The target is a flowering-plant protein annotated as containing the N-terminal domain of the histone-binding protein RBBP4. Its site consists mainly of strands, with adjoining loops and a few helical residues.

Target sequence: MVNSLSFNPFNEWILATASGDGTIKLFDLRKLSRSLHAFDNHEGEVFQVEWNPNLETVLASHAADKRVMIWDVSRIGEEQADEDAGDGPPELLFVHGGHTAKISELSWNPSEKWVVASVAEDNVLQIWEVAESIYSDDTSNSNNASFLST

The starting design is a 93-residue minibinder: GKYRPALQTIVTIEDGKLYLRVYDKNGKLLFEKSSPVAADAKIVRIHLLSAEKEGENIIEPIKVVLSNGEVFLLERLYDKDGNVLDAKITKIQ

Computed backbone of the complex, before any changes:
């Protein structure tokens, strides 16, 4: 079951889907016969996926595991040190574990590109930011949107 | 690493009040504002709206919709250097 869809605001052909099977999938509408990639790190049903309105390769998701995850698709397939592999694949930038109840919604800040709001069913809304050290480790890699164009 | 976010703001409903709490980068509480709400209210929708300029200052609005149809505008005011100057809650519906 698909719970949520998000079309990439920078590339009209690219779609992300959130699934009740616990996966997020990327599709190219020109090649729907198979997905471009599947993100399977959430533990439980994925309720929402949302592209960043200002960063072409970045999307956020939330799921039954009470986590918000931030993904950078330009990092898919990058090599990473063995010590980092335990934290997930290279495209998983950040995991927000601050909620203790089921998350109901997330929203990107349209004016502060790394800022997210998330709210849970216990009426706790949190506004938080991905730390600069996470996304600024190599500014030359930020232009690797070529994965989406192929 | 990936599990320790920098919290900026927390909004809660406690004891019949909607609280807006704004923190600095070190976790120190800078502002706390509240507004009465219905006892059984739930936050059902949130929208981070585009920032607005007010002279050299920046206003960041947050729209919060409650289950009973009440709508609040939560605003954080920043100077041009990113310091939080003020916070406020306005019931708009």
């Amino acid at each position: 079951m698909v719970n949520s869809l998000s079309f990439n605001p920078f590339n009209e052909w690219i779609l992300a889907t959130a699934s009740g099977d616990g996966t997020i999938k990327l599709f190219d509408l020109r090649k729907l016969s198979r997905s471009l990639h599947a993100f399977d790190n959430h533990e439980g049903e994925v309720f929402q996926v949302e592209w960043n309105p200002n960063l072409e390769t970045v999307l956020a998701s939330h799921a039954a595991d009470k986590r918000v995850m931030i993904w950078d698709v330009s990092r898919i397939g990058e090599e990473q040190a063995d010590e980092d592999a335990g934290d997930g694949p290279p495209e998983l930038l950040f995991v927000h574990g601050g909620h203790t109840a089921k998350i109901s919604e997330l929203s990107w800040n349209p004016s502060e590109k790394w800022v997210v709001a998330s709210v849970a069913e216990d009426n706790v809304l949190q506004i938080w930011e991905v730390a600069e050290s996470i996304y600024s480790d190599d500014t030359s890699n930020s232009n690797n949107a070529s994965f989406l164009s192929t | 690493g990936k599990y320790r976010p920098a919290l900026q703001t927390i909004v809660t409903i406690e004891d019949g009040k909607l609280y807006l709490r704004v923190y600095d980068k070190n976790g120190k509480l800078l502002f706390e504002k509240s507004s009465p709400v219905a006892a059984d209210a739930k936050i059902v929708r949130i929208h981070l709206l585009s920032a607005e300029k007010e002279g050299e200052n920046i206003i960041e609005p947050i729209k919060v919709v409650l289950s009973n149809g009440e709508v609040f505008l939560l605003e954080r005011l920043y100077d041009k250097d990113g310091n939080v100057l003020d916070a406020k809650i306005t019931k708009i519906q």

All structures and binding effects here are computed, not measured. Each step makes substitutions in the parent, the best binder so far, and is judged against it.

With glutamine 8 to glutamate, the binder is predicted to bind much less tightly. Gln8, in its first strand, packs on the target's Val115, pairs backbones with Ile127 and hydrogen-bonds to Glu129. Glutamate only grazes Ile127. A negative charge near Glu129 may be unwelcome, at least in this parent.

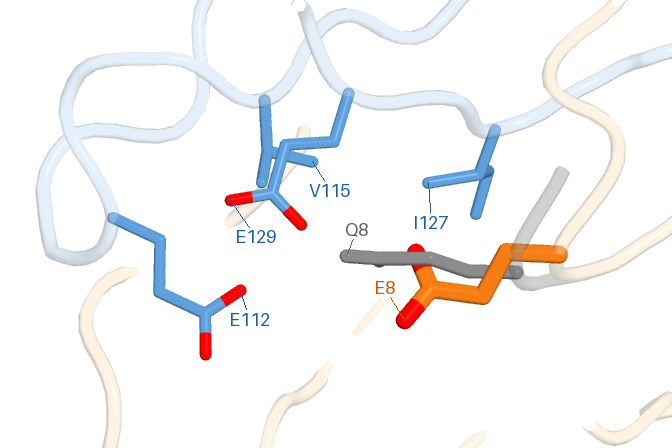
Glutamine 8 to glutamate near target Glu112, Val115, Ile127 and Glu129, with the old side chain gray, the new one orange and target residues blue. Here and below, any dashes link polar atoms that lie close in one sampled model; a bond that most other predictions lack is treated as absent in the text.

In the variant with lysine 2 to glutamate and isoleucine 43 to leucine, modelled recognition is far poorer. Leu43 keeps isoleucine's loop contacts, whereas Glu2 gives up lysine's hold on the target's Asp87 and Leu92 through Val95. Charge reversal beside Asp87 is the likelier cause, though it is not isolated.

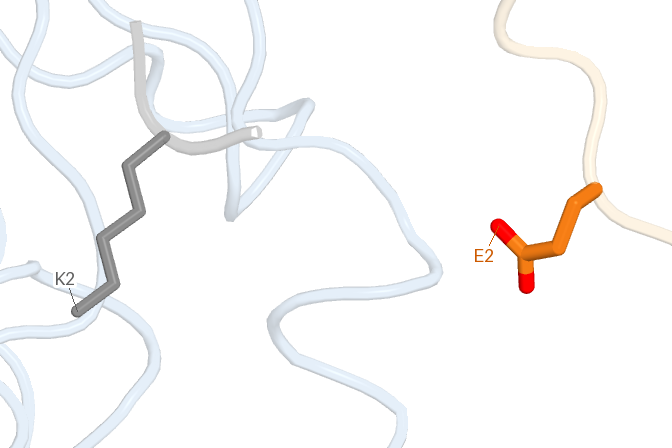
Lysine 2 to glutamate, old binder laid onto the new pose, with no target residue close enough to draw.

Arginine 76 to isoleucine probably lowers affinity, per the model. Arg76 reaches from a binder strand to pack on the target's Ile127. Isoleucine makes no steady contact, perhaps because it is too short.

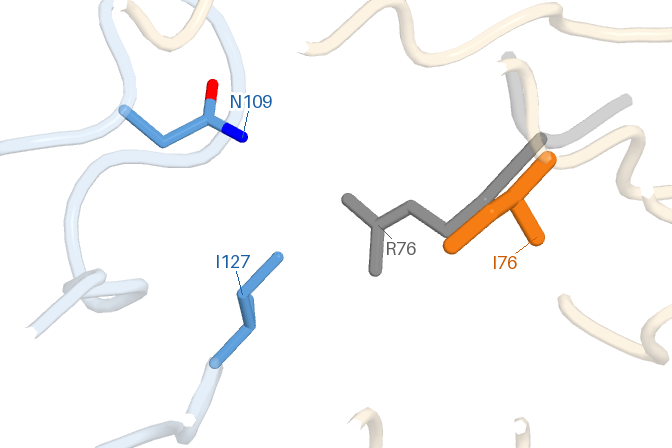
Arginine 76 to isoleucine, with target Asn109 and Ile127.

After isoleucine 43 to tyrosine and leucine 48 to valine, predicted binding is greatly reduced. Tyr43 spreads onto the target's Val124 and Leu125, but Val48 loses leucine's backbone hydrogen bond to Ser107 and its packing on Trp108 and Ala117. Either crowding or lost reach could be responsible.

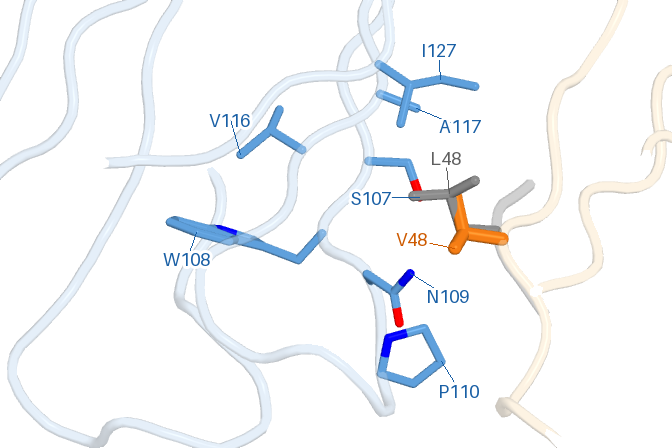
Leucine 48 to valine, with target Ser107, Trp108, Asn109, Pro110 and Ala117.

Proline 5 to tryptophan with leucine 49 to phenylalanine moves expected binding in neither direction. Trp5 covers the same target patch as proline, Phe94, His96 and Trp128, so a large ring seems to fit. Binder residue 49 remains at the fringe of the target's Pro110. The parent is unchanged.

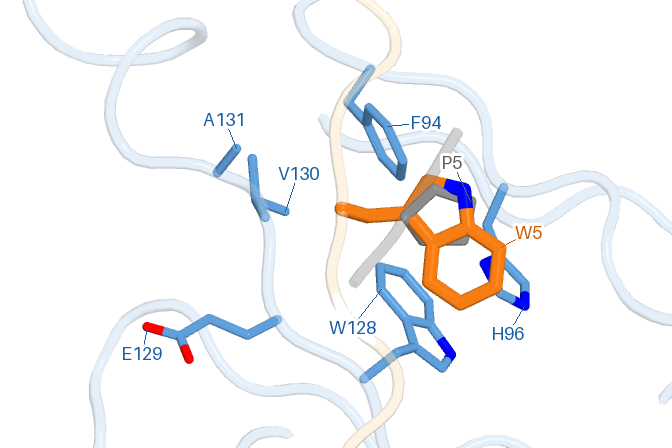
Proline 5 to tryptophan, with target Phe94, His96 and Trp128.

For valine 11 to phenylalanine with lysine 42 to glutamine, computed affinity falls steeply. Both keep their hydrogen bonds and add packing, Phe11 on the target's Ile127 and Gln42 on Asn123. However, binder Ala6 loses its backbone pairing with the target's Glu129, so the bulky ring may be displacing the first strand.

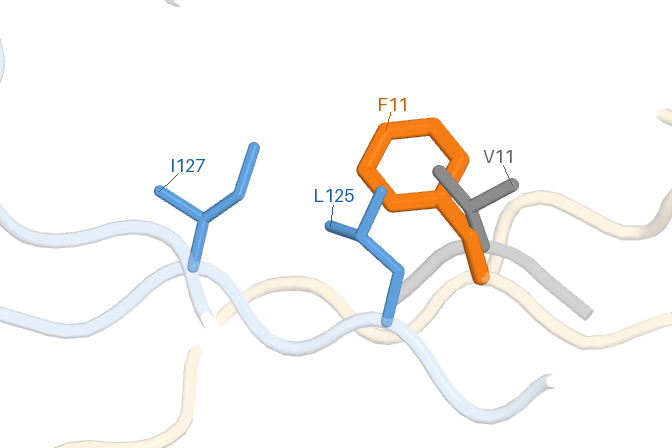
Valine 11 to phenylalanine, with target Leu125 and Ile127.

With glycine 1 to tryptophan and arginine 45 to valine, the modelled binder holds much less tightly. Trp1 gains packing on the target's Asp87, Leu92 and Leu93, while Val45, like arginine, scarcely meets Glu105. Binder Leu7 and Gln8 lose packing, suggesting that the new terminal contacts cost the strand its fit.

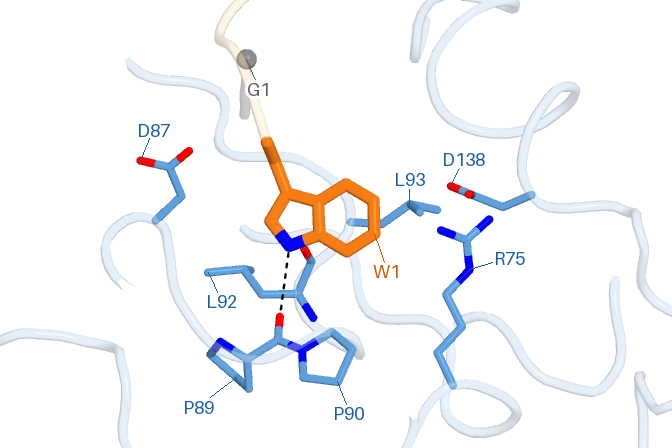
Glycine 1 to tryptophan, old binder laid onto the new pose, with target Asp87, Leu92 and Leu93.

In the variant with proline 5 to phenylalanine and alanine 6 to arginine, predicted recognition is better. Phe5 takes over the target's Phe94, His96 and Trp128, and Arg6 keeps the backbone pairing with Glu129. Binder Arg4 now pairs with the target's Ala131. An aromatic ring among aromatics and a positive charge near glutamate are both plausible gains, and neither can claim sole credit. This variant becomes the parent.

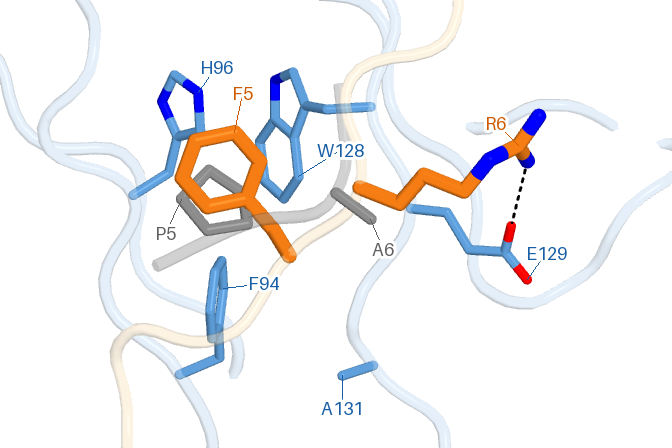
Proline 5 to phenylalanine and alanine 6 to arginine, with target Phe94, His96, Trp128 and Glu129.

Per the model, isoleucine 13 to tyrosine probably lowers affinity sharply. Both side chains pack on the target's Asn123, but binder Arg4, Gln8 and Lys42 lose hydrogen bonds. The larger ring may shift the strand's seating.

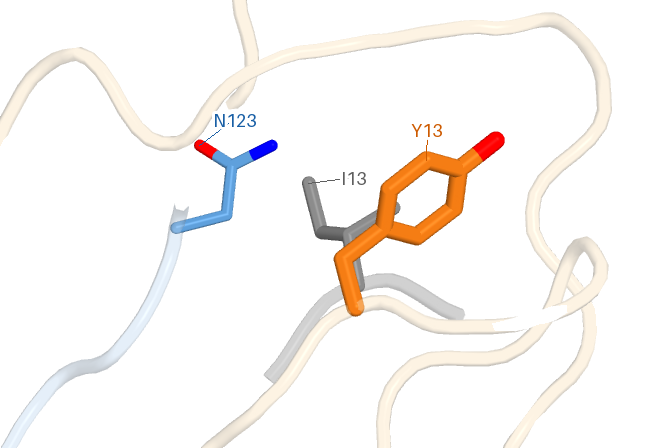
Isoleucine 13 to tyrosine, with target Asn123.

Predicted binding after isoleucine 43 to alanine is greatly reduced, and the complex cannot be placed with confidence. Ile43 packs on the target's Val119 and Asn123 and hydrogen-bonds to Asn123 through its backbone. A methyl group is presumably too small to anchor this loop.

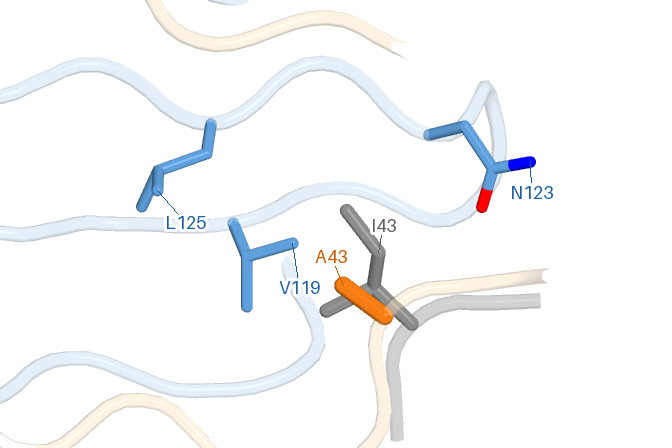
Isoleucine 43 to alanine, with target Val119, Asn123 and Leu125.

Arginine 6 to lysine with lysine 42 to tyrosine sends expected binding downward. Lys6 preserves the pairing with the target's Glu129. Tyr42 loses lysine's hydrogen bond to the Glu121 backbone, and its binder neighbours Ala41 and Ile43 lose contacts with the target's Asn123. That points to the loop, without proving it.

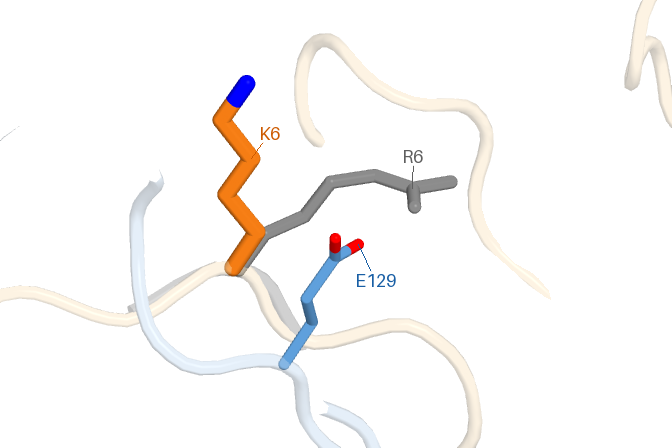
Arginine 6 to lysine, with target Glu129.

For leucine 49 to lysine, computed affinity falls. Either loop residue merely brushes the target's Pro110, so direct contacts do not explain the result. Elsewhere, binder Gln8 and Glu60 lose contacts with the target's Glu112.

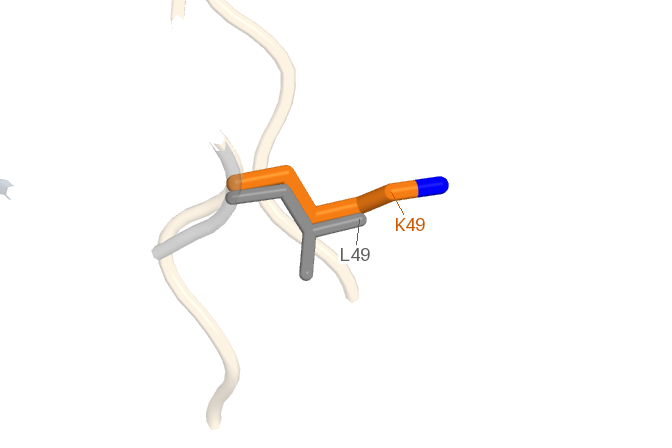
Leucine 49 to lysine, with no target residue close enough to draw.

With arginine 45 to lysine, the binder is predicted to bind about as tightly. Lysine forms a salt bridge with the target's Glu105, which arginine hardly reaches. Water may compete for these charges, offsetting the gain. The parent keeps arginine.

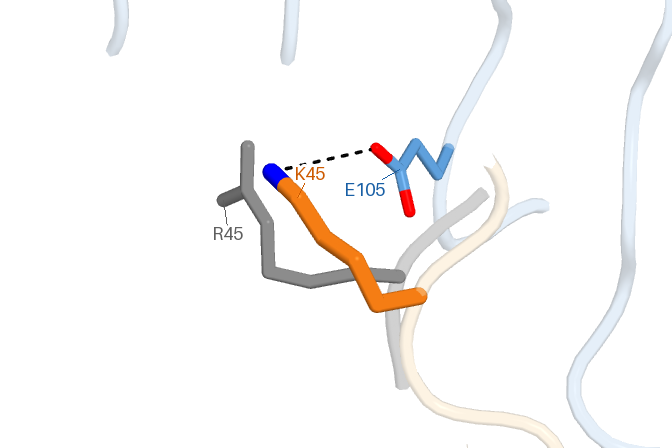
Arginine 45 to lysine, with target Glu105.

In the leucine 7 to threonine variant, modelled recognition is poorer. Leu7 packs on the target's Gln126, while threonine finds no steady partner, and neighbouring binder Gln8 slips off the target's Val115. This strand position seems to need leucine's longer nonpolar reach.

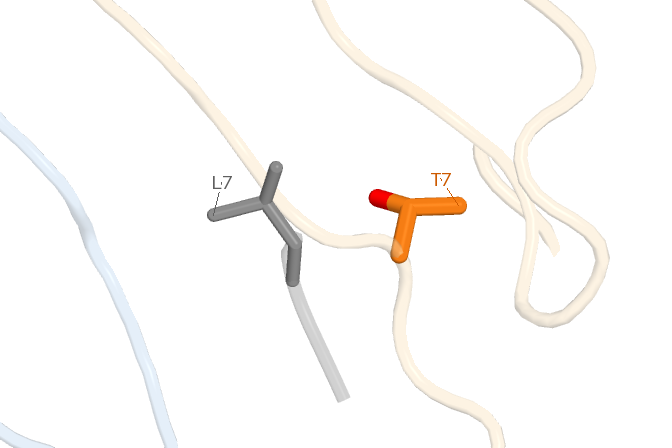
Leucine 7 to threonine, old binder laid onto the new pose, with no target residue close enough to draw.

Threonine 9 to alanine probably boosts affinity, according to the model. Alanine keeps both the backbone pairing and the packing with the target's Ile127. Binder Gln8 now packs there too, and binder Leu48 regains contacts with the target's Ser107 and Trp108. The smaller side chain may let the surfaces settle closer. This variant becomes the parent.

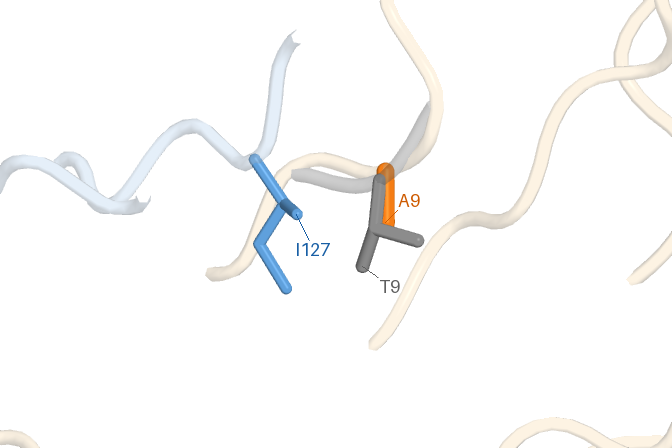
Threonine 9 to alanine, with target Ile127.

After glutamine 8 to glutamate and glutamate 70 to aspartate, predicted binding is essentially unchanged. Binder residue 70 makes no steady contact in either form. Glu8 loses the hydrogen bond to the target's Glu112 and sits near the like-charged Glu129, whose salt bridge with binder Arg6 disappears. Yet this time it stays on the target's Val115 and Ile127, so glutamate's cost apparently depends on the surrounding design. Neither substitution is kept.

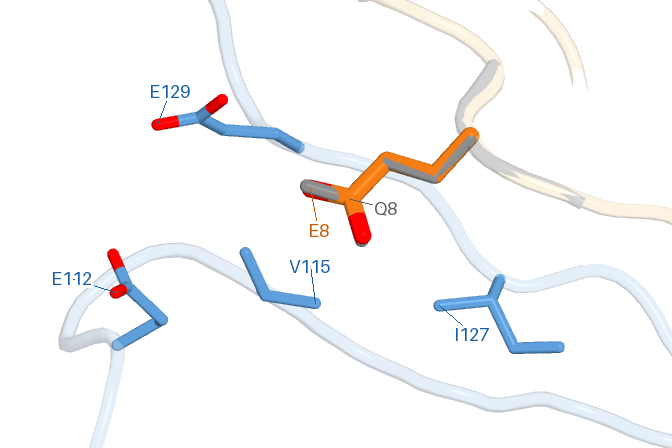
Glutamine 8 to glutamate, with target Glu112, Val115, Ile127 and Glu129.

Isoleucine 62 to valine leaves expected binding level. The shorter strand residue largely withdraws from the target's Leu125 and Ile127, but binder Leu48 picks up packing on Ile127 and may compensate. The parent stands.

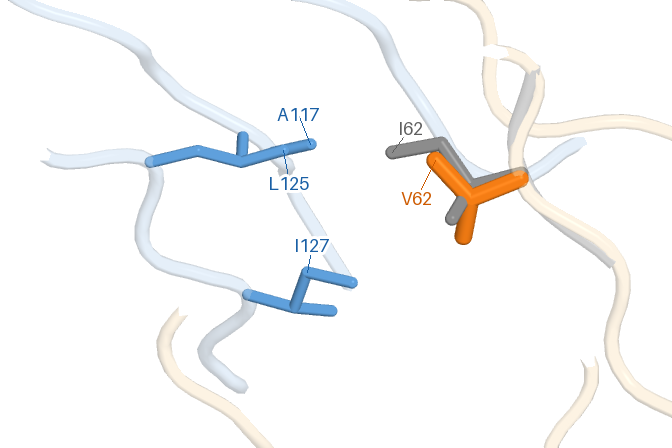
Isoleucine 62 to valine, with target Ala117, Leu125 and Ile127.

The best design overall carries proline 5 to phenylalanine, alanine 6 to arginine and threonine 9 to alanine. Its interface is confidently modelled, and it is predicted to bind better than the start.

Final sequence: GKYRFRLQAIVTIEDGKLYLRVYDKNGKLLFEKSSPVAADAKIVRIHLLSAEKEGENIIEPIKVVLSNGEVFLLERLYDKDGNVLDAKITKIQ

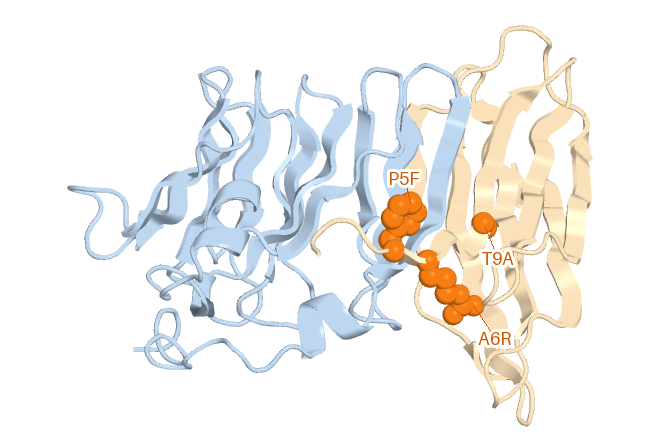
The whole final complex, target pale blue and binder pale orange, with side chains that differ from the start as orange spheres.

For this target, the predictions favor a binder strand paired backbone to backbone with the target's Leu125, Ile127 and Glu129. Along that strand they favor phenylalanine at 5 together with arginine at 6, leucine at 7, alanine at 9, and compact aliphatic residues at 11 and 13. Glutamine is the safer choice at 8. Beyond the strand, the preferred binder has isoleucine at 43 against the target's Val119 and Asn123, Ile46 and Leu48 over its Ala117, and a long arginine at 76 reaching its Ile127. Lysines at binder positions 2 and 42 are worth keeping, although they were only replaced in paired substitutions. Positions 45 and 62 tolerate conservative changes.

The predictions argue against shrinking binder residues 7, 43 or 76, tyrosine at 13 and lysine at 49. Less certainly, they disfavor an acid at 2 and large rings at 1, 11, 42 or 43. An added contact is no assurance of better predicted binding, especially when the paired strand loses its fit.